# Side-chain replacements in a nanobody against a Lysobacter DUF2845 protein

A tyrosine stands among the largely charged and polar side chains on the strands of this target, offering a binder both a ring to lean on and a hydroxyl for hydrogen bonding. The target is a DUF2845 domain-containing protein from Lysobacter, and the binder is a nanobody.

Target sequence: MFAFTLLAASSAQAAESYAFGNRVLTVGDTAGKLVELAGSPVHKEPVENKFGAHEAERWEFRRDDKTLLVTIRDGKVYQIDEVY

Starting nanobody: EVQLLESGGGEVQPGGSLRLSCAASGFTFSYYLPSWYRQAPGKQREWVSTIISSGRTNYAESVKGRFTISRDNAKNTLYLQMSSLRAEDTAVYYCATKVGRFDGERLEAEEYWGQGTLVTVKP

A model of the two together, with the target as the first chain:
């Protein structure tokens, strides 16, 4: 009997929305709403397209026991990832 | 064309220290889950440590307290500081990362691996 452990790295979970108290950020919302709800991100990384052009940014926000990664494209929330 | 190149492996006595480096090139976009893995002779490759952009770190239980992952964004380099090395830490160490980029409307992720650097802990 083999016992093997697949130790996961920090996992990322994509979400359609994220709650900030009783308010909700949803894919498609503006980056301005995100800043209103979460404040300024602690870090921004560019995201390119396959031709090397700047297509979007990934914004990082520290939450209690996770990191929230929000991809902003054309000024709007494209994707929300929770990294534990 | 993301490329990862590990260095810093070598032979060390038990209790010794080594610092591994992974130089990344060929990208101007986000790093996703830069990580170290290792594979000992005759064993499956296992995860060692991950650092995310904000600096949050996670470690495999077998290396907690002895290994420290870090990075230098200006040099586009990932590090693994290994201390209190033991015979069971002997392995080829690999750096790996995912790279996200848009293909039209889809955000795609590709996984990249270095060729590895050997760490040998000898009595």
């Amino acid at each position: 009997m083999f016992a093997f452990t697949l130790l996961a790295a920090s996992s990322a979970q994509a979400a359609e929305s994220y709650a900030f108290g009783n308010r909700v950020l949803t894919v498609g919302d503006t980056a301005g709403k995100l800043v209103e709800l979460a404040g300024s991100p602690v870090h921004k990384e560019p995201v390119e397209n396959k031709f090397g052009a700047h297509e979007a940014e990934r914004w990082e926000f520290r939450r209690d026991d996770k990191t929230l990664l929000v991809t902003i494209r054309d000024g709007k929330v494209y994707q929300i990832d929770e990294v534990y | 064309e993301v490329q990862l190149l590990e260095s810093g492996g070598g032979e060390v006595q038990p209790g010794g220290s080594l610092r591994l480096s992974c130089a990344a090139s060929g990208f101007t976009f986000s790093y996703y889950l830069p990580s170290w893995y290792r594979q000992a002779p005759g064993k499956q490759r296992e995860w060692v440590s991950t650092i995310i952009s904000s600096g949050r770190t996670n470690y495999a239980e077998s290396v907690k307290g002895r290994f420290t992952i870090s990075r230098d964004n200006a040099k586009n380099t990932l590090y693994l500081q290994m201390s209190s090395l033991r015979a069971e830490d002997t392995a080829v160490y690999y750096c790996a990362t995912k790279v996200g980029r848009f293909d039209g409307e889809r955000l795609e992720a590709e996984e990249y691996w270095g060729q590895g650097t050997l760490v040998t802990v000898k009595p």

All structures and outcomes here come from computer prediction, with none measured in the lab. Numbering runs sequentially along each chain, following no antibody scheme. Each candidate is made from the incumbent, the best design so far, and compared with it.

1. What happens with two tryptophans, S30→W/F102→W? In the binder's CDR1, S30 touches target E45 and hydrogen-bonds to target R58. In CDR3, F102 nestles among target V47, N49, E55, A56, T71, R73 and that tyrosine, Y78, while its backbone pairs with those of target E48 and K50. The pair is predicted to be damaging and is dropped. The candidate cannot be placed reliably on the target. Excess bulk is a plausible cause, but neither replacement can be blamed alone.

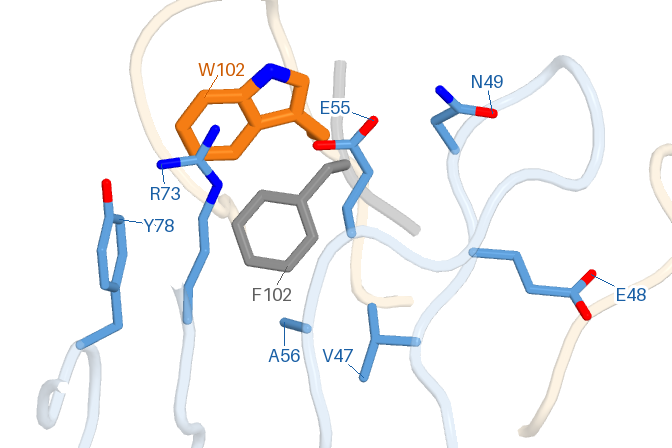
F102→W is shown near target V47, E48, N49, E55, A56, R73 and Y78, with the old side chain gray, the new one orange and target residues blue. Only one of the repeated predictions is pictured each time, with dashes for its possible hydrogen bonds; the discussion ignores those that don't recur across predictions.

2. Does the kind of positive side chain matter in R106→K? This CDR3 arginine only grazes target Y78. The replacement is predicted to be tolerated, with no real gain, so the incumbent stays. Lysine grazes the same ring, and binder R56 adds a hydrogen bond to target T67. So peripheral a position probably has little reason to prefer either side chain.

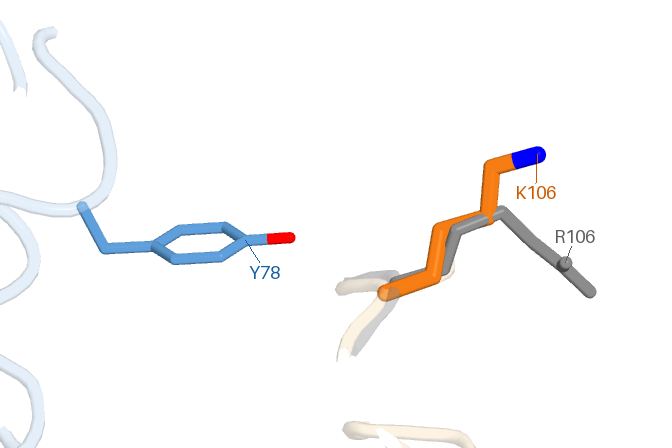
R106→K is shown beside target Y78.

3. How does F102→V fare, putting a small branched side chain where the ring lies between target V47, R73, Y78 and their neighbors? It is computed to be unfavorable, and phenylalanine stays. No dependable arrangement of the complex emerges, but valine is probably too short to span the surface that the ring covers.

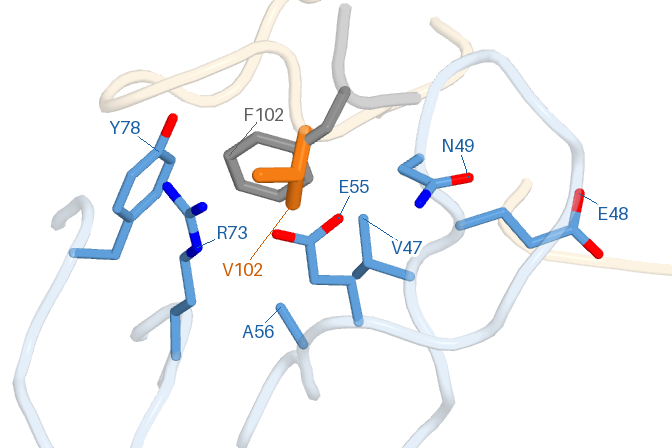
F102→V is shown among target V47, E48, N49, E55, A56, R73 and Y78.

4. What about F102→L, which offers the same target patch a longer hydrophobic side chain than valine? This is also expected to hurt and is set aside. Its contacts are uncertain, but the two single replacements suggest that hydrophobicity is not enough: the site seems to suit phenylalanine's size and flat shape.

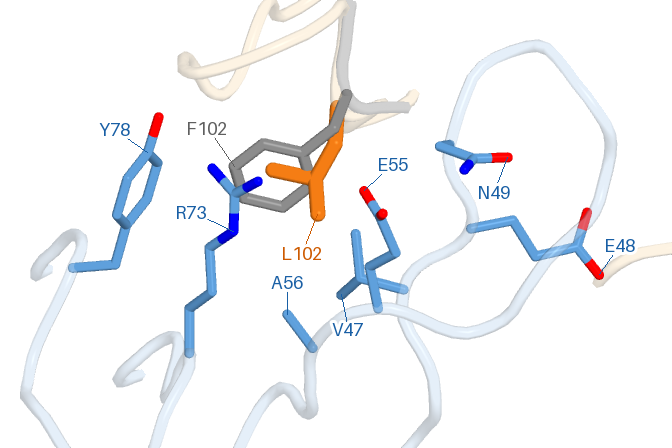
F102→L is shown among target V47, E48, N49, E55, A56, R73 and Y78.

5. What does S30→I do, making a hydrophobic residue of the serine that meets target E45 and R58? It is predicted to be tolerated, though it does not displace the incumbent. The modelled placement is too uncertain to reveal what isoleucine touches. Still, the outcome suggests that the serine hydroxyl is dispensable.

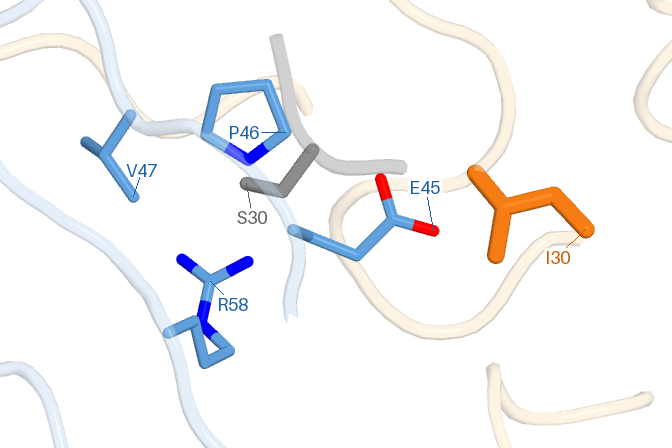
S30→I is shown with the variant laid onto the earlier design's pose, near target E45, P46, V47 and R58.

6. How does CDR2 respond to S53→Y, which puts a large ring in place of a serine hydrogen-bonded to target E60? The change is computed to be about neutral, and serine is retained. With no trustworthy pose for this candidate, contacts cannot explain how the ring is accommodated.

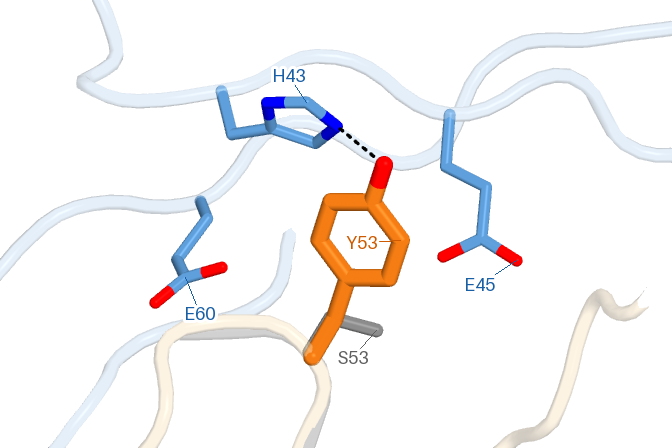
S53→Y is shown with target H43, E45 and E60.

7. Does moving a side-chain branch matter, as in I52→L? This CDR2 isoleucine rests against target T67. The replacement is predicted to be advantageous, and the candidate becomes the incumbent. Leucine keeps that contact, while binder R56 gains a hydrogen bond to target T67 and binder N58 gains one to the backbone of target Y84. The backbone of binder G104 loses its bond to target R73. Branching farther from the main chain may let CDR2 settle more comfortably against the strand.

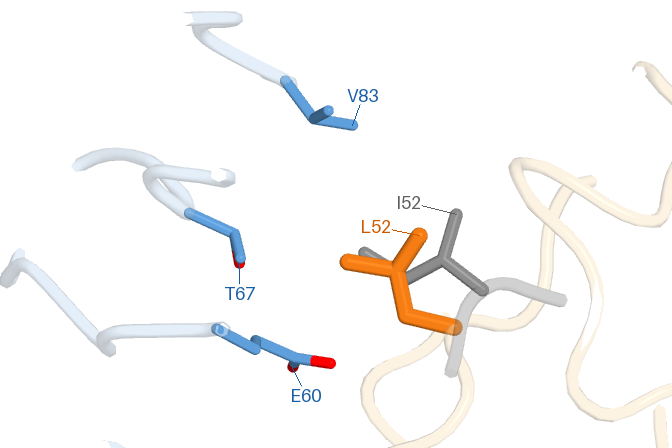
I52→L is shown with target E60, T67 and V83.

8. What comes of E111→D, shortening a CDR3 glutamate that has no lasting contact with the target? It is predicted to be tolerated but is not carried forward. Aspartate brushes target F4, T5 and L6, and the bond from binder N58 to target Y84 disappears. These fringe contacts appear to count for little.

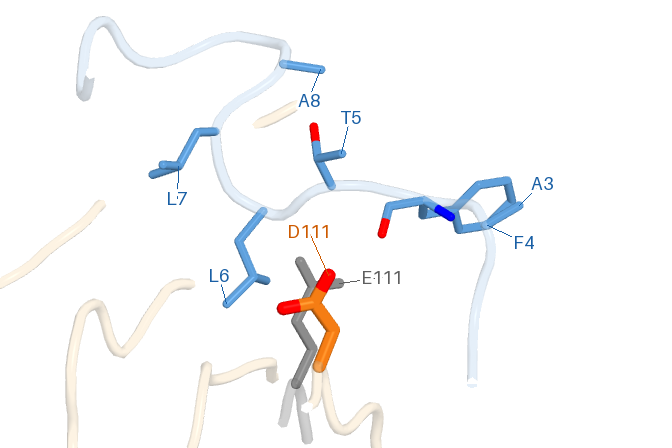
E111→D is shown near target A3, F4, T5, L6, L7 and A8.

9. What if a whole side chain goes, with R56→G? In the incumbent, this CDR2 arginine lies along target K66 and hydrogen-bonds to its backbone and to target T67. Removal is computed to be about neutral, so the incumbent stands. Glycine just reaches target R62, binder L52 gains contact with target E60, and binder G104 regains its bond to target R73. Either these gains compensate, or the arginine contributes less than its contacts suggest.

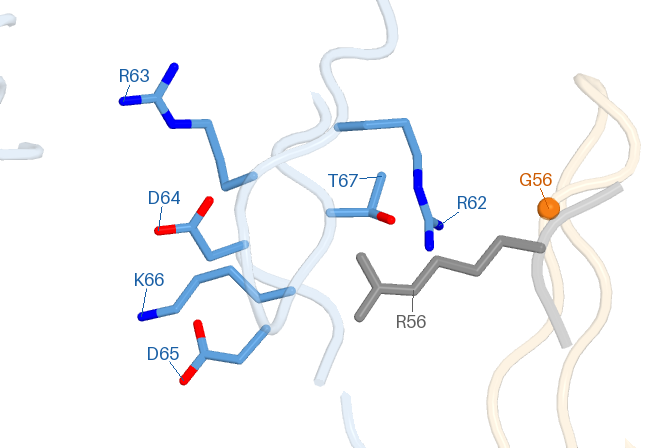
R56→G is shown with target R62, R63, D64, D65, K66 and T67.

10. How do two CDR3 replacements, G100→Q/E105→D, play out? The glycine skims target V47 and E48. The glutamate forms a salt bridge with target R73, and its backbone hydrogen-bonds to target Y78. The pair is computed to be favorable, and both enter the incumbent. Q100 hydrogen-bonds to target R58, while D105 preserves both of the glutamate's interactions. Binder R101 also gains contact with target K50, and the backbone of binder G104 bonds to target R73. A new polar anchor and a shorter, less mobile acid could each steady the loop, but their effects cannot be separated.

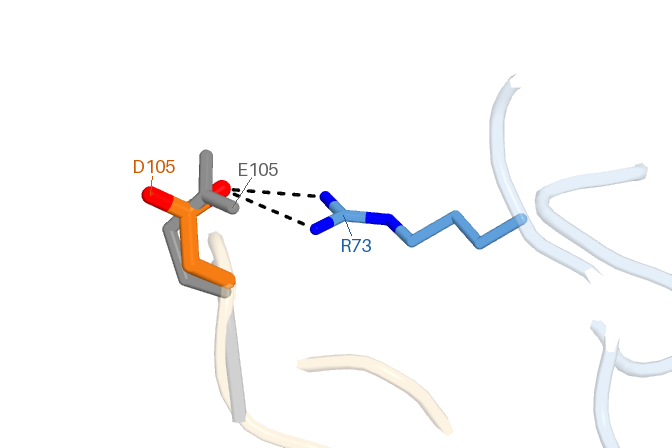
E105→D is shown beside target R73.

11. What does E111→D do in this altered CDR3, where the glutamate still lacks a steady target partner? Again it is predicted to be tolerated, and again it is left out. Aspartate now touches target L6 and hydrogen-bonds to its backbone. Binder Y37 bonds to that backbone too and meets target A9, while binder A96 meets target L6. This target loop may be too flexible for the extra contacts to add much.

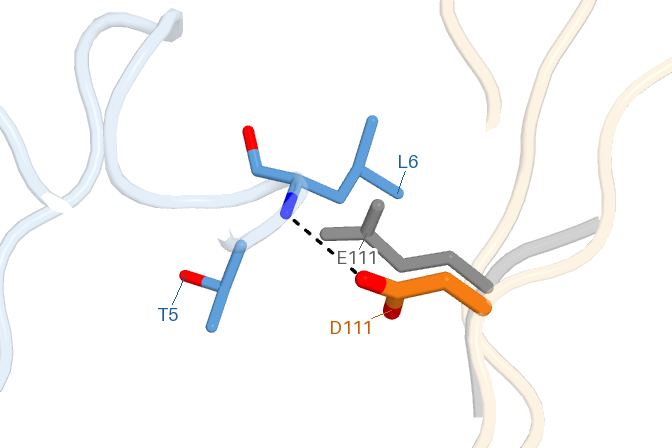
E111→D is shown with target T5 and L6.

12. What follows when Y32→Q/L33→Y moves a tyrosine one step along CDR1? Binder Y32 lies against target R58 and L69 and hydrogen-bonds to target D81, whereas binder L33 lightly contacts target S11, A12 and V83. The combination is expected to hurt and is discarded. Y33 reaches target L69, but Q32 holds no steady contact. The nanobody shifts, its Y31 engaging target P46 and R58 and its S53 losing a hydrogen bond to target H43. The relocated ring may be a poor substitute, though either replacement could be responsible.

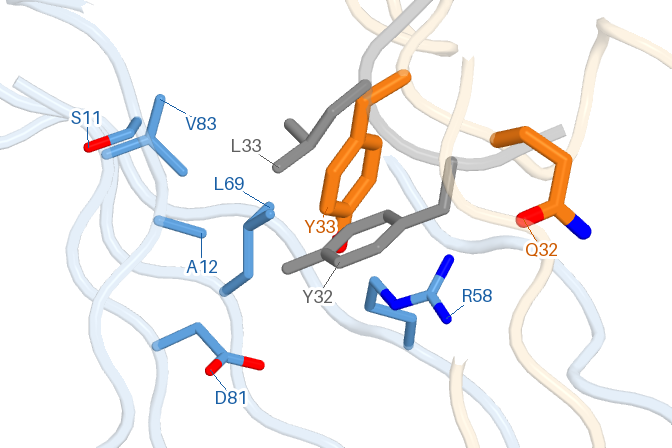
Y32→Q/L33→Y is shown with target S11, A12, R58, L69, D81 and V83.

13. And Y32→D alone, placing an acid where the ring meets target R58, L69 and D81? It is predicted to be damaging, so tyrosine remains. Aspartate makes only glancing contact with target R58, despite their opposite charges. Like glutamine, it probably lacks the reach and broad surface that tyrosine brings here.

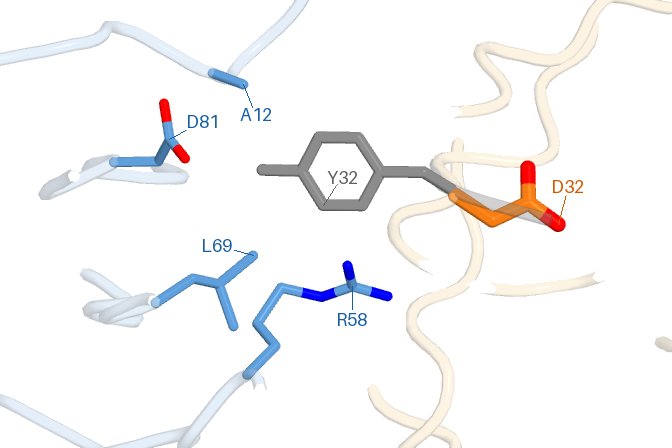
Y32→D is shown with target A12, R58, L69 and D81.

14. What is the effect of P34→M, at a CDR1 proline with no persistent target contact? It is expected to help, and methionine joins the incumbent. The new residue has no steady target partner either, but the pose shifts. Binder Y31 now lies against target P46 and E48, and its backbone bonds to target R58. Binder Y32 lets go of target L69 and D81, and binder S53 loses its bond to target H43. Candidate 12 shares several of these changes, so contacts alone do not explain the outcome. Removing proline restores a backbone NH and relaxes a constraint, which may better support CDR1.

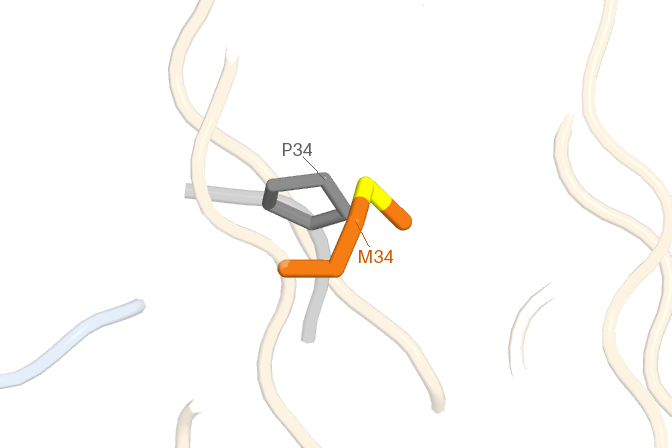
P34→M is shown with no target residue close enough to be drawn.

15. What happens when R101→M/F102→D makes CDR3 more negative? The arginine now only brushes target E48, N49 and K50, while the phenylalanine retains its backbone pairing and most of its original neighbors. The pair is predicted to be severely damaging and is rejected. No reliable complex is obtained. Putting an acid in the ring's place, near target V47 and E55, probably sacrifices packing and adds repulsion. That fits the other replacements of F102, although the methionine may contribute.

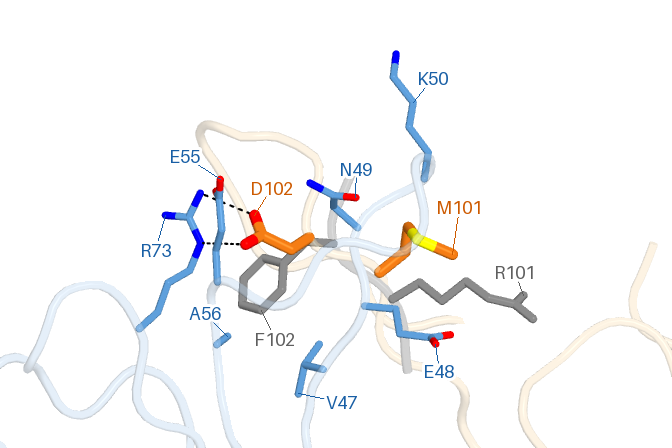
R101→M/F102→D is shown with target V47, E48, N49, K50, E55, A56 and R73.

16. How does the design respond to two smaller side chains, Y31→A/R56→S? The tyrosine covers target P46 and E48, with its backbone bonded to target R58. The arginine hydrogen-bonds to target T67 and sits against the like-charged target R62. The pair is computed to be unfavorable, and the incumbent stays. A31 keeps the backbone bond and touches target E45, S56 only skims target E60 and R62, and binder Y37 loses its bonds to the backbone of target A9 and S10. The neutral R56→G result casts suspicion on the lost ring, but it comes from an earlier incumbent and cannot settle the matter.

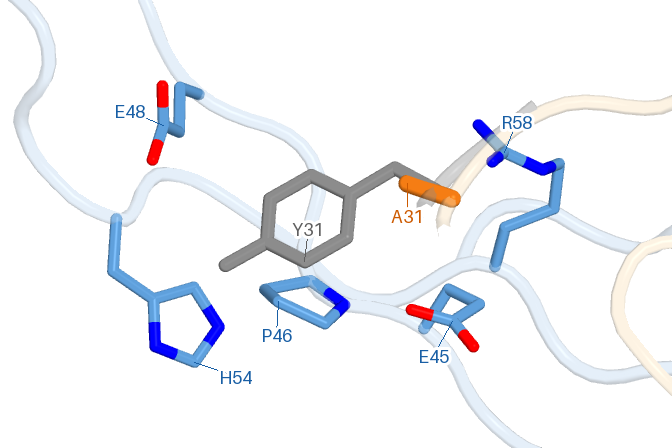
Y31→A is shown with target E45, P46, E48, H54 and R58.

The best design overall is candidate 14, which carries P34→M/I52→L/G100→Q/E105→D. It is computed to be far more favorable than the start, and its interface is predicted with confidence.

Final nanobody: EVQLLESGGGEVQPGGSLRLSCAASGFTFSYYLMSWYRQAPGKQREWVSTILSSGRTNYAESVKGRFTISRDNAKNTLYLQMSSLRAEDTAVYYCATKVQRFDGDRLEAEEYWGQGTLVTVKP

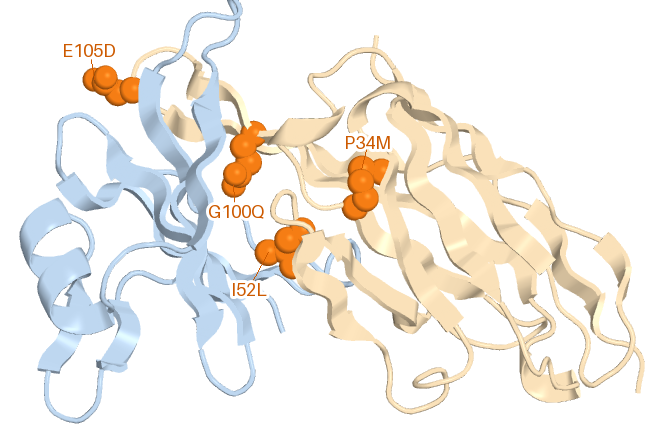
The whole final complex is shown with the target pale blue, the binder pale orange and the side chains that differ from the start as orange spheres.

What, then, does this target want from a binder? The predictions most clearly favor phenylalanine at binder position 102, set among target V47, A56, R73 and Y78, with its backbone paired to target E48 and K50. Around it, the preferred design places acids at 103 and 105 opposite target K50 and R73, and a glutamine at 100 that hydrogen-bonds to target R58. The evidence supports binder Q100 and D105 only as a pair.

In the binder's other loops, the predictions favor leucine at 52 against target T67 and L69, tyrosine at 32 against target R58, probably tyrosine at 31 over target P46, and methionine over proline at 34. Binder positions 30, 53, 56, 106 and 111 accept the single replacements tried, without predicted benefit. The predictions argue against trading the ring at 102 for an aliphatic side chain or, probably, an acid, and against trading the ring at 32 for a small polar one. They also caution against judging a replacement by added contacts alone.